The target is a KANL3/Tex30 alpha/beta hydrolase-like domain-containing protein from Pseudomonadota.

Target sequence: MHIIRDGSDQAAAVLILAHGAGAGSDSEFMEWFAHSLTDPELAGGLVVCRFDFPYMIARRSTGIKRPPDRAAVLIETWHQAINLVRRSSASPHQLFIGGKSMGGRFASMVAKDEKVDGIVCLGYPFHPPGNPDKLRTKHLEDLNIPMLVCQGERDAFGHKASH

Starting minibinder: MRRETVRIPKENLPTLIYKLLLTPGPVTLRLRREGDSVKVTFSWPSGKVSRAIRRVVRSVPRVDVKRPRRRRRRR

Here is the predicted structure of the unmutated complex.
């Protein structure tokens, strides 16, 4: 597994970010978000780590579009990323996890078992596409972990071409 | 549900997100970019976190910090 790392090795906290279904960890949005959080002019207390899910690694290496991995694979990849970052951290203090859409949803699913310090979900869907009756908020209500959900109204995180 | 809306410079959004990560309880931010600023709408299900959230919001510089709207009658 390859980890993209931004920020100081001396940061007091680490944020691990997963990409959304349509674009990998080096997308324009993911890079903007990671670089904005680790700007040297900020407090400098945060390192951001990014990774690709297996289907995105395969898509990148072959050039062939692939559907997202099954849920069990996405969950396992999250556990692997967390383990890798924890083992490689010189001074691990606080660990936050999150991501865009799909990436954030699966971060929230592993958060309790991994005992993370907080979650950030960017554009988290509250229901499966095409089925609004199956709300995905129950595990959020039972979490005893700080959680930040950021949703864009029209233009907040991207361009209008995809919306 | 409780809601509050503020406008901050785009450059201050990462600092806001960082500080809110340490805030207890679920908070939803709805973000709308308005040029070089972002309209941020906070939503949360409990009143217990209201003071903590507002403290974080006050710690981040807002649009029009140097020109109070009420005194200038602009915008």
């Amino acid at each position: 597994m390859h980890i993209i790392r931004d920020g100081s090795d001396q940061a007091a906290a680490v944020l691990i970010l997963a990409h959304g279904a349509g674009a990998g960890s080096d997308s324009e949005f993911m890079e903007w978000f990671a670089h904005s959080l680790t700007d040297p002019e900020l407090a400098g207390g945060l390192v951001v780590c990014r990774f690709d899910f297996p289907y995105m690694i395969a898509r990148r290496s072959t050039g062939i579009k692939r559907p997202p991995d099954r849920a069990a694979v996405l969950i396992e990849t999250w556990h692997q990323a967390i383990n890798l970052v924890r083992r490689s951290s010189a001074s691990p203090h606080q660990l936050f996890i999150g991501g865009k859409s799909m990436g954030g949803r699966f971060a929230s699913m592993v958060a309790k078992d991994e005992k993370v310090d907080g979650i950030v979900c960017l554009g988290y869907p509250f229901h499966p596409p095409g089925n609004p009756d199956k709300l995905r908020t129950k595990h959020l209500e039972d979490l005893n972990i700080p959680m930040l959900v950021c949703q864009g109204e029209r233009d907040a995180f991207g361009h209008k071409a995809s919306h | 549900m409780r809601r509050e809306t503020v406008r901050i410079p785009k450059e201050n959004l990462p600092t806001l997100i960082y500080k809110l990560l340490l805030t207890p309880g679920p908070v939803t931010l709805r973000l709308r970019r308005e040029g070089d600023s972002v309209k941020v709408t906070f939503s949360w299900p409990s009143g217990k976190v209201s003071r903590a959230i507002r403290r974080v919001v006050r710690s981040v510089p807002r649009v029009d910090v140097k020109r109070p709207r009420r005194r200038r009658r602009r915008r």

None of these binders has been made or assayed, so every structure and outcome is a prediction.

## Design 1

The binder takes three swaps: P14E, L29Y and L31I. P14, in its first helix, rests against target S36 and L37. L29 and L31 pair their backbones with the target's edge strand, and their side chains meet its L148, C150 and F157.

The design ranks lower, so the starting binder remains the reference. No reliable pose emerges, though a charge beside leucine or a bulky ring at the strand junction could be responsible.

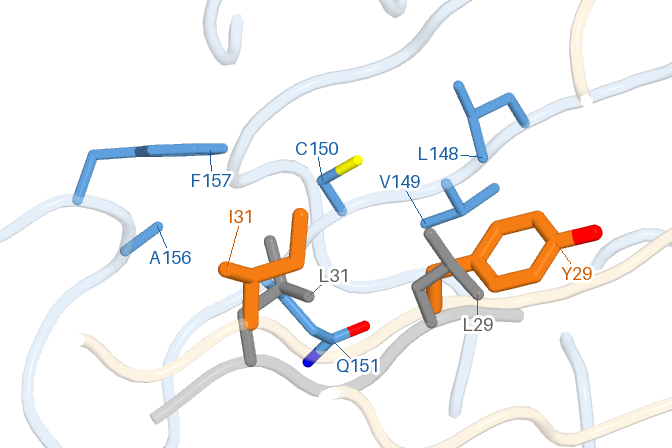
L29Y and L31I near target L148, C150 and F157, with old side chains gray, new ones orange and target residues blue. Dashes in these pictures mark polar contacts in a single prediction; only those that persist from model to model count as bonds in the text.

## Design 2

This design combines I17Q, G25V and R30N. Helix residue I17 touches target F33, L37 and L148, loop residue G25 grazes target P146 and M147, and strand residue R30 hydrogen-bonds to target Q151.

The modelled interface improves greatly, and all three swaps enter the reference. The pose shifts: Q17 meets target C150, V25 stays peripheral, and N30 lies against Q151 while keeping the hydrogen bond. The helix also gains contacts with target W32 and F157. The new seating may explain the gain, but no single swap can be credited.

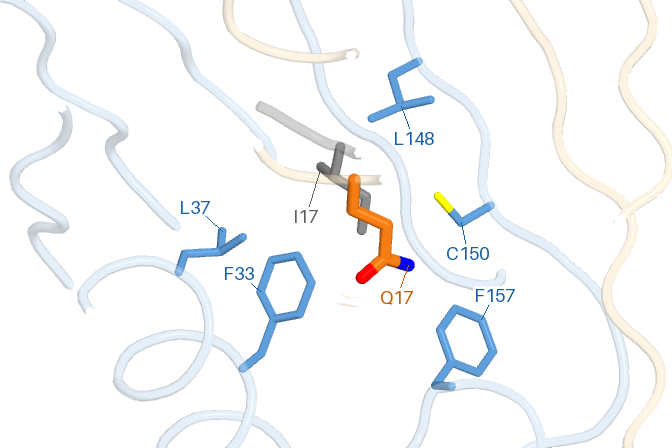
I17Q beside target F33, L37, L148, C150 and F157.

## Design 3

The swaps are Y18F and V27Y. Y18 lies against target L37, L42 and L46 and hydrogen-bonds to the backbone of L42 and G45. V27 makes backbone bonds with target M147 and V149.

The ranking falls far below the reference, and the pose becomes uncertain. Phenylalanine lacks the hydroxyl that probably anchors Y18, while a ring at 27 might disturb strand pairing.

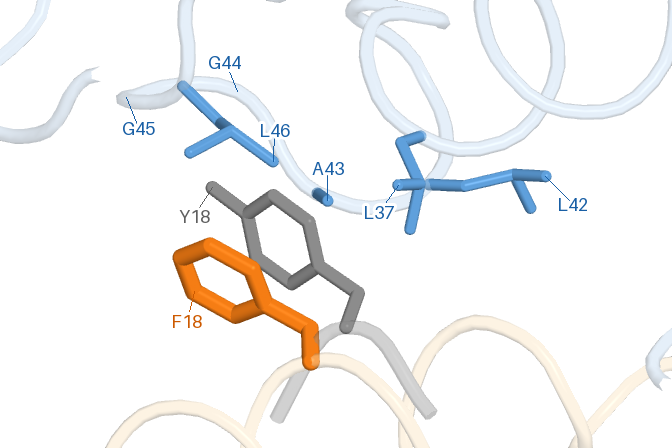
Y18F beside target L37 and residues L42 to L46.

## Design 4

L21Y alone changes a helix leucine that touches target F96.

The modelled interaction gets much weaker, with no dependable pose. This hydrophobic spot probably cannot accommodate a larger ring with a polar tip.

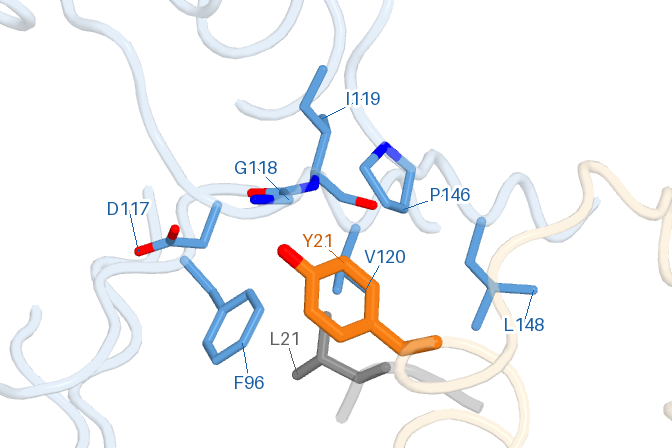
L21Y near target F96, V120 and L148.

## Design 5

Y18N and L20M come with N30H. Y18 holds the target's L42 loop, L20 touches target L148, and N30 bonds to target Q151.

The modelled interface deteriorates sharply. M20 and H30 keep their partners, but N18 trades the loop hydrogen bonds for one to the backbone of target L37 and covers less hydrophobic surface. Losing the tyrosine is a plausible cause, though not an isolated one.

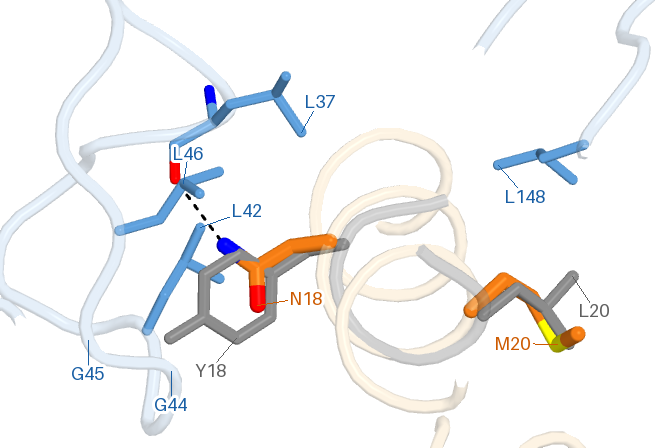
Y18N and L20M near target L37, L42, G45 and L148.

## Design 6

Two helix positions change, K10R and P14M. K10 only brushes target G158, while P14 contacts target W32 and S36.

This design ranks higher and becomes the reference. R10 stays marginal, but M14 adds target F33 and L37. A long, flexible hydrophobic side chain probably fills this patch better than proline, although the swaps are not separated.

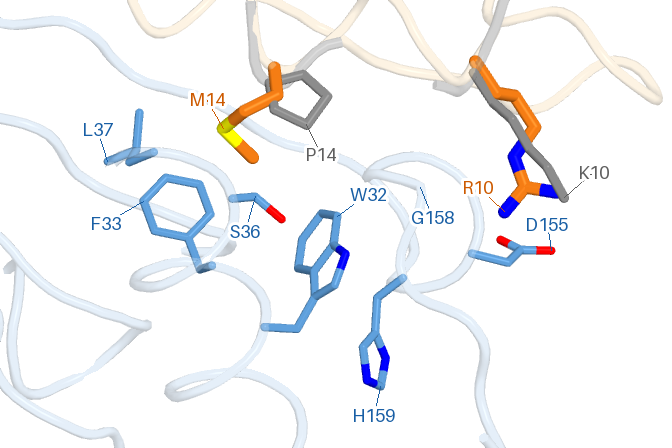
P14M and K10R with target W32, F33, S36, L37 and G158.

## Design 7

Here the swaps are R10Y, P24G and P26T. R10 skims target D155, G158 and H159. In the binder's loop, P24 touches target F96 and P146, and P26 also touches P146.

The modelled interaction weakens. Y10 and T26 gain hydrogen bonds to the backbone of target A156 and M147, respectively, but G24 loses F96. Lost packing and a looser loop may outweigh the new bonds.

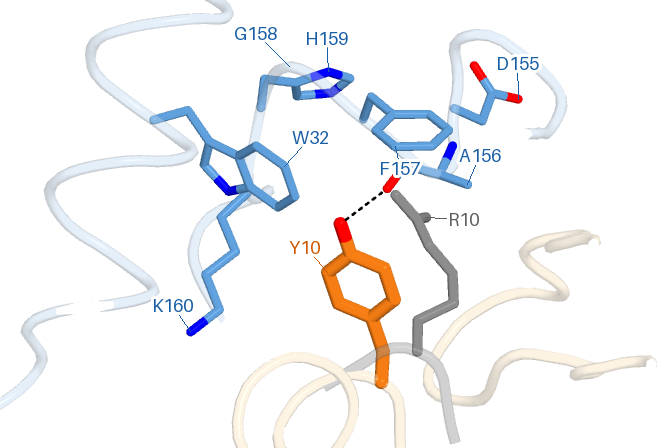
R10Y near target D155 to K160.

## Design 8

P24G is joined by L31I and V38I. P24 sits against target F96 and P146, L31 against target Q151 and F157, and V38, on the binder's next strand, just reaches target A156.

The result ranks far lower. I31 keeps its strand pairing and adds A156, and I38 remains marginal. G24 again loses F96, making it the likeliest culprit.

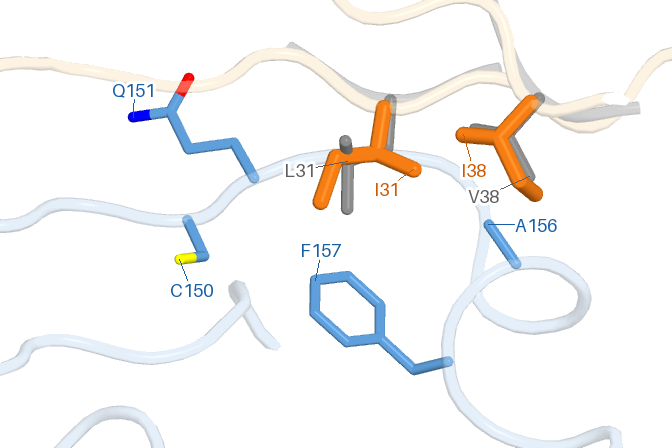
L31I and V38I near target Q151, A156 and F157.

## Design 9

This design carries R10Q, Y18I and R33W. R10 is at the rim, Y18 bonds to the target's L42 loop, and strand residue R33 lies against target D155 and A156.

A large deterioration of the modelled interface follows. Q10 has no lasting contact, and W33 exchanges D155 for F157. I18 still touches target L37 and L42 but loses the hydrogen bonds, suggesting that hydrophobic contact alone may not suffice there.

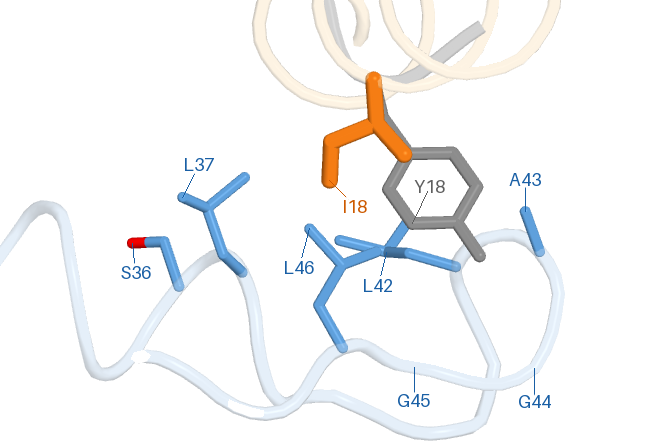
Y18I beside target L37, L42 and G45.

## Design 10

P24G and L31I return without V38I, again replacing the proline at target F96 and the leucine at target F157.

The modelled interaction is much weaker, so V38I is not needed for the loss. G24 scarcely reaches target P146, and I31 touches A156 instead of F157. Either change could matter.

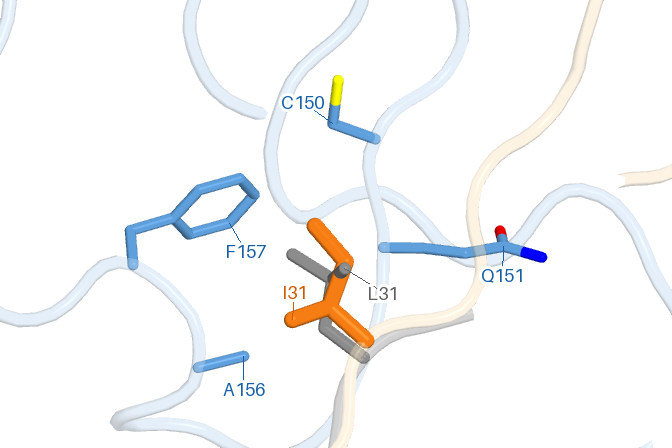
L31I near target C150, Q151, A156 and F157.

## Design 11

L21F and L22W replace two leucines that touch target F96, and T28I replaces a strand residue resting on target V149.

The design ranks far lower and has no trustworthy pose. As with L21Y, aromatic bulk may crowd the F96 region, even without a hydroxyl. The part played by T28I is unknown.

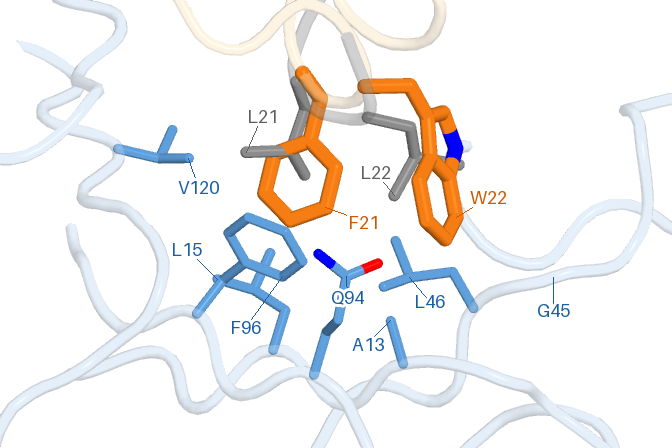
L21F and L22W near target L15, L46 and F96.

## Design 12

P24G now stands alone, removing the ring that contacts target F96 and P146.

The modelled interface deteriorates greatly. Only a faint contact with P146 remains, and glycine probably loosens the loop too. This swap could by itself account for the losses in designs 7, 8 and 10, leaving its companions unjudged.

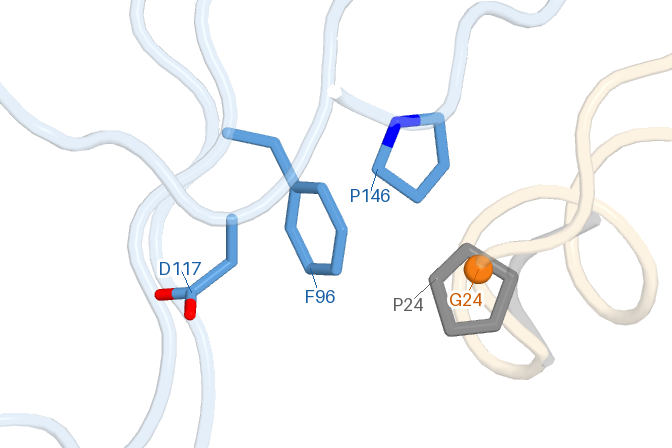
P24G beside target F96, D117 and P146.

## Design 13

R72P changes a residue in the binder's tail that has no persistent target contact.

The ranking is essentially unchanged, and the reference stays. Proline makes no lasting contact either, consistent with a position outside the interface.

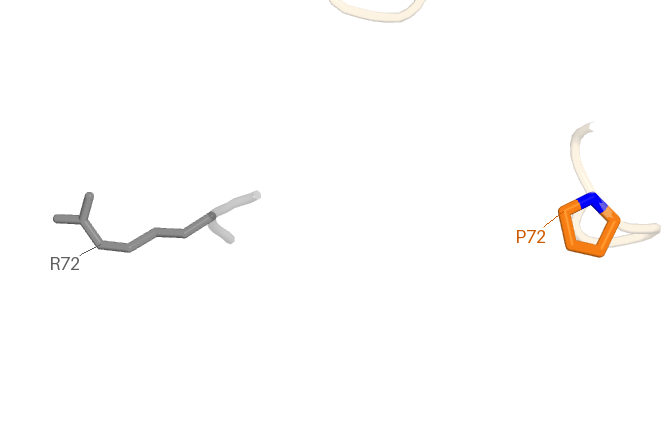
R72P, with the old binder overlaid on the new pose and no target residue near enough to draw.

## Design 14

M1F alters the binder's first residue, which does not steadily engage the target.

The modelled interaction holds level, and the swap is not kept. The ring finds no stable partner, which likely explains the lack of effect.

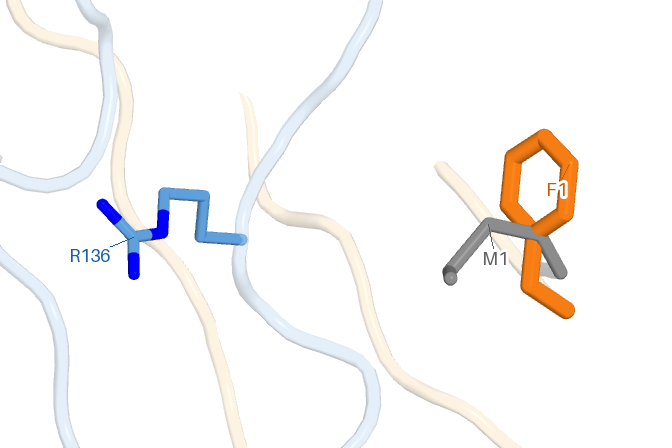
M1F with target R136.

## Design 15

The swaps are V25D, V27P and L29I. V25 grazes target P146 and M147. V27 and L29 bond to the target's strand backbone, and L29 also touches its L148 and C150.

This design ranks far below the reference. D25 drifts out of contact, P27 loses the M147 bond, I29 loses L148, and the unchanged P24 leaves its site. Proline has no backbone NH to donate, so it probably frays the strand pairing, though all three swaps may contribute.

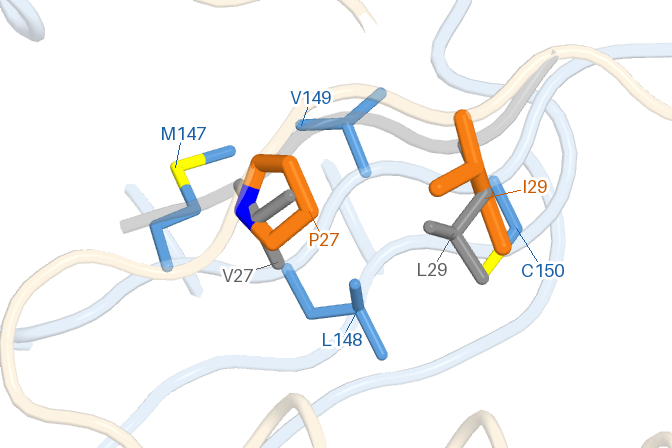
L29I and V27P along target M147 to C150.

## Design 16

R10L replaces the arginine that skims target D155, G158 and H159.

The modelled interface is about the same, and R10 stays. Leucine settles against G158 to no evident benefit. The charge seems dispensable, which points toward P14M as the useful swap in design 6.

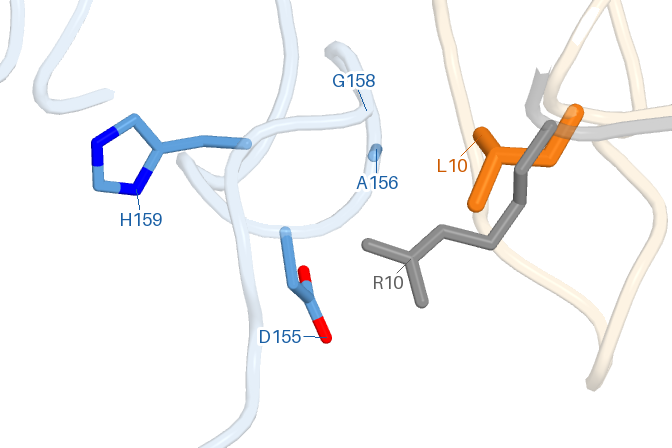
R10L near target D155, G158 and H159.

## Design 17

Q17I restores the starting residue at a helix position now touching target C150.

The modelled interaction gets stronger, and this becomes the reference. I17 contacts both C150 and F157 of the target. Binder M14 also reaches F157, and L31 adds a backbone bond to target E153. A nonpolar side chain likely suits this hydrophobic site better than an amide, so design 2 may have gained despite I17Q.

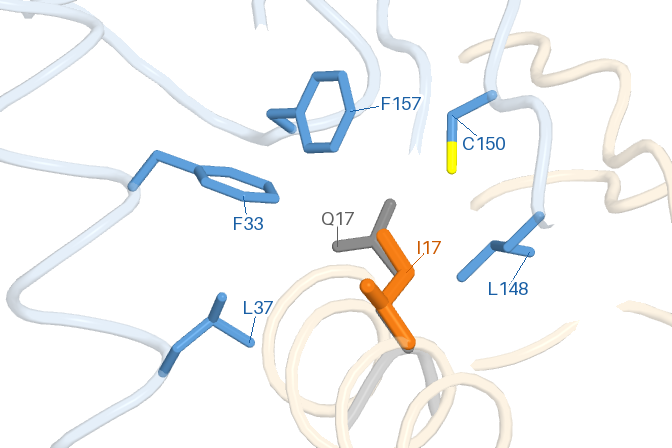
Q17I among target F33, L37, L148, C150 and F157.

## Design 18

P24A revisits the proline against target F96 and P146.

The ranking holds steady, and the reference keeps P24. Alanine loses P146 but, unlike glycine, retains F96. A methyl group seems sufficient, whether through that contact or by restraining the loop.

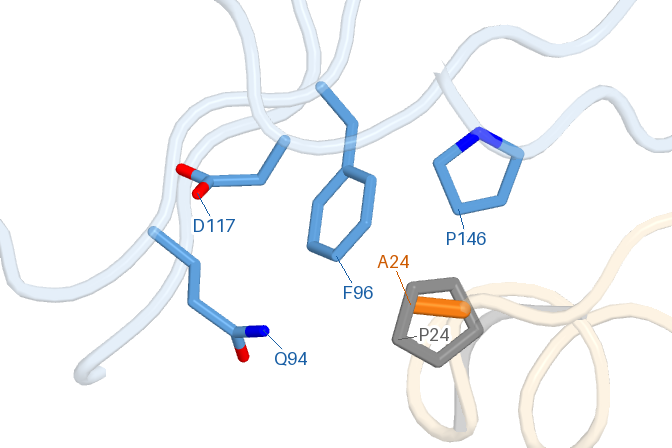
P24A beside target F96 and P146.

## What the predictions favor

Design 17 is the best overall, ranking far above the start with a confidently modelled interface. Its net swaps are K10R, P14M, G25V and R30N.

Final sequence: MRRETVRIPRENLMTLIYKLLLTPVPVTLNLRREGDSVKVTFSWPSGKVSRAIRRVVRSVPRVDVKRPRRRRRRR

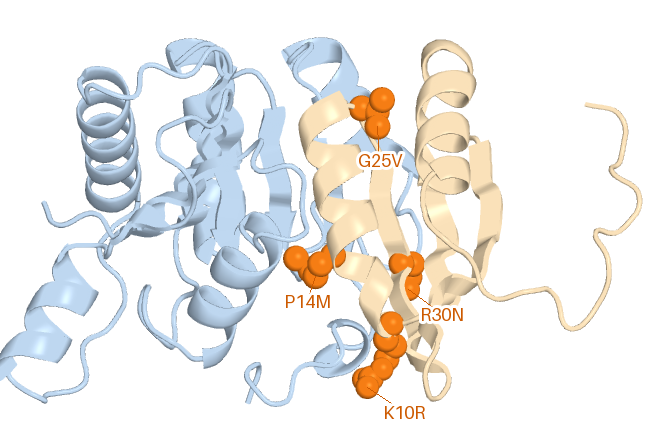
The final complex, with the target pale blue, the binder pale orange and side chains that differ from the start as orange spheres.

The predictions favor a binder that pairs a strand with the target's edge and lays a hydrophobic helix alongside. Binder V27, L29 and L31 supply backbone bonds along target M147 to E153, so proline looks risky there.

On the helix, the preference is for methionine at 14 against target W32, F33, L37 and F157, and isoleucine over glutamine at 17 against C150 and F157. Tyrosine at 18 offers both a ring and hydrogen bonding to the target's L42 loop. Every design replacing it ranks far lower, though each carries other swaps.

Next to target F96, the models favor leucine at binder position 21 and proline or alanine at 24. Positions 1, 10 and 72 tolerate the single swaps tried. The clearest things to avoid are aromatic bulk at 21 and glycine at 24.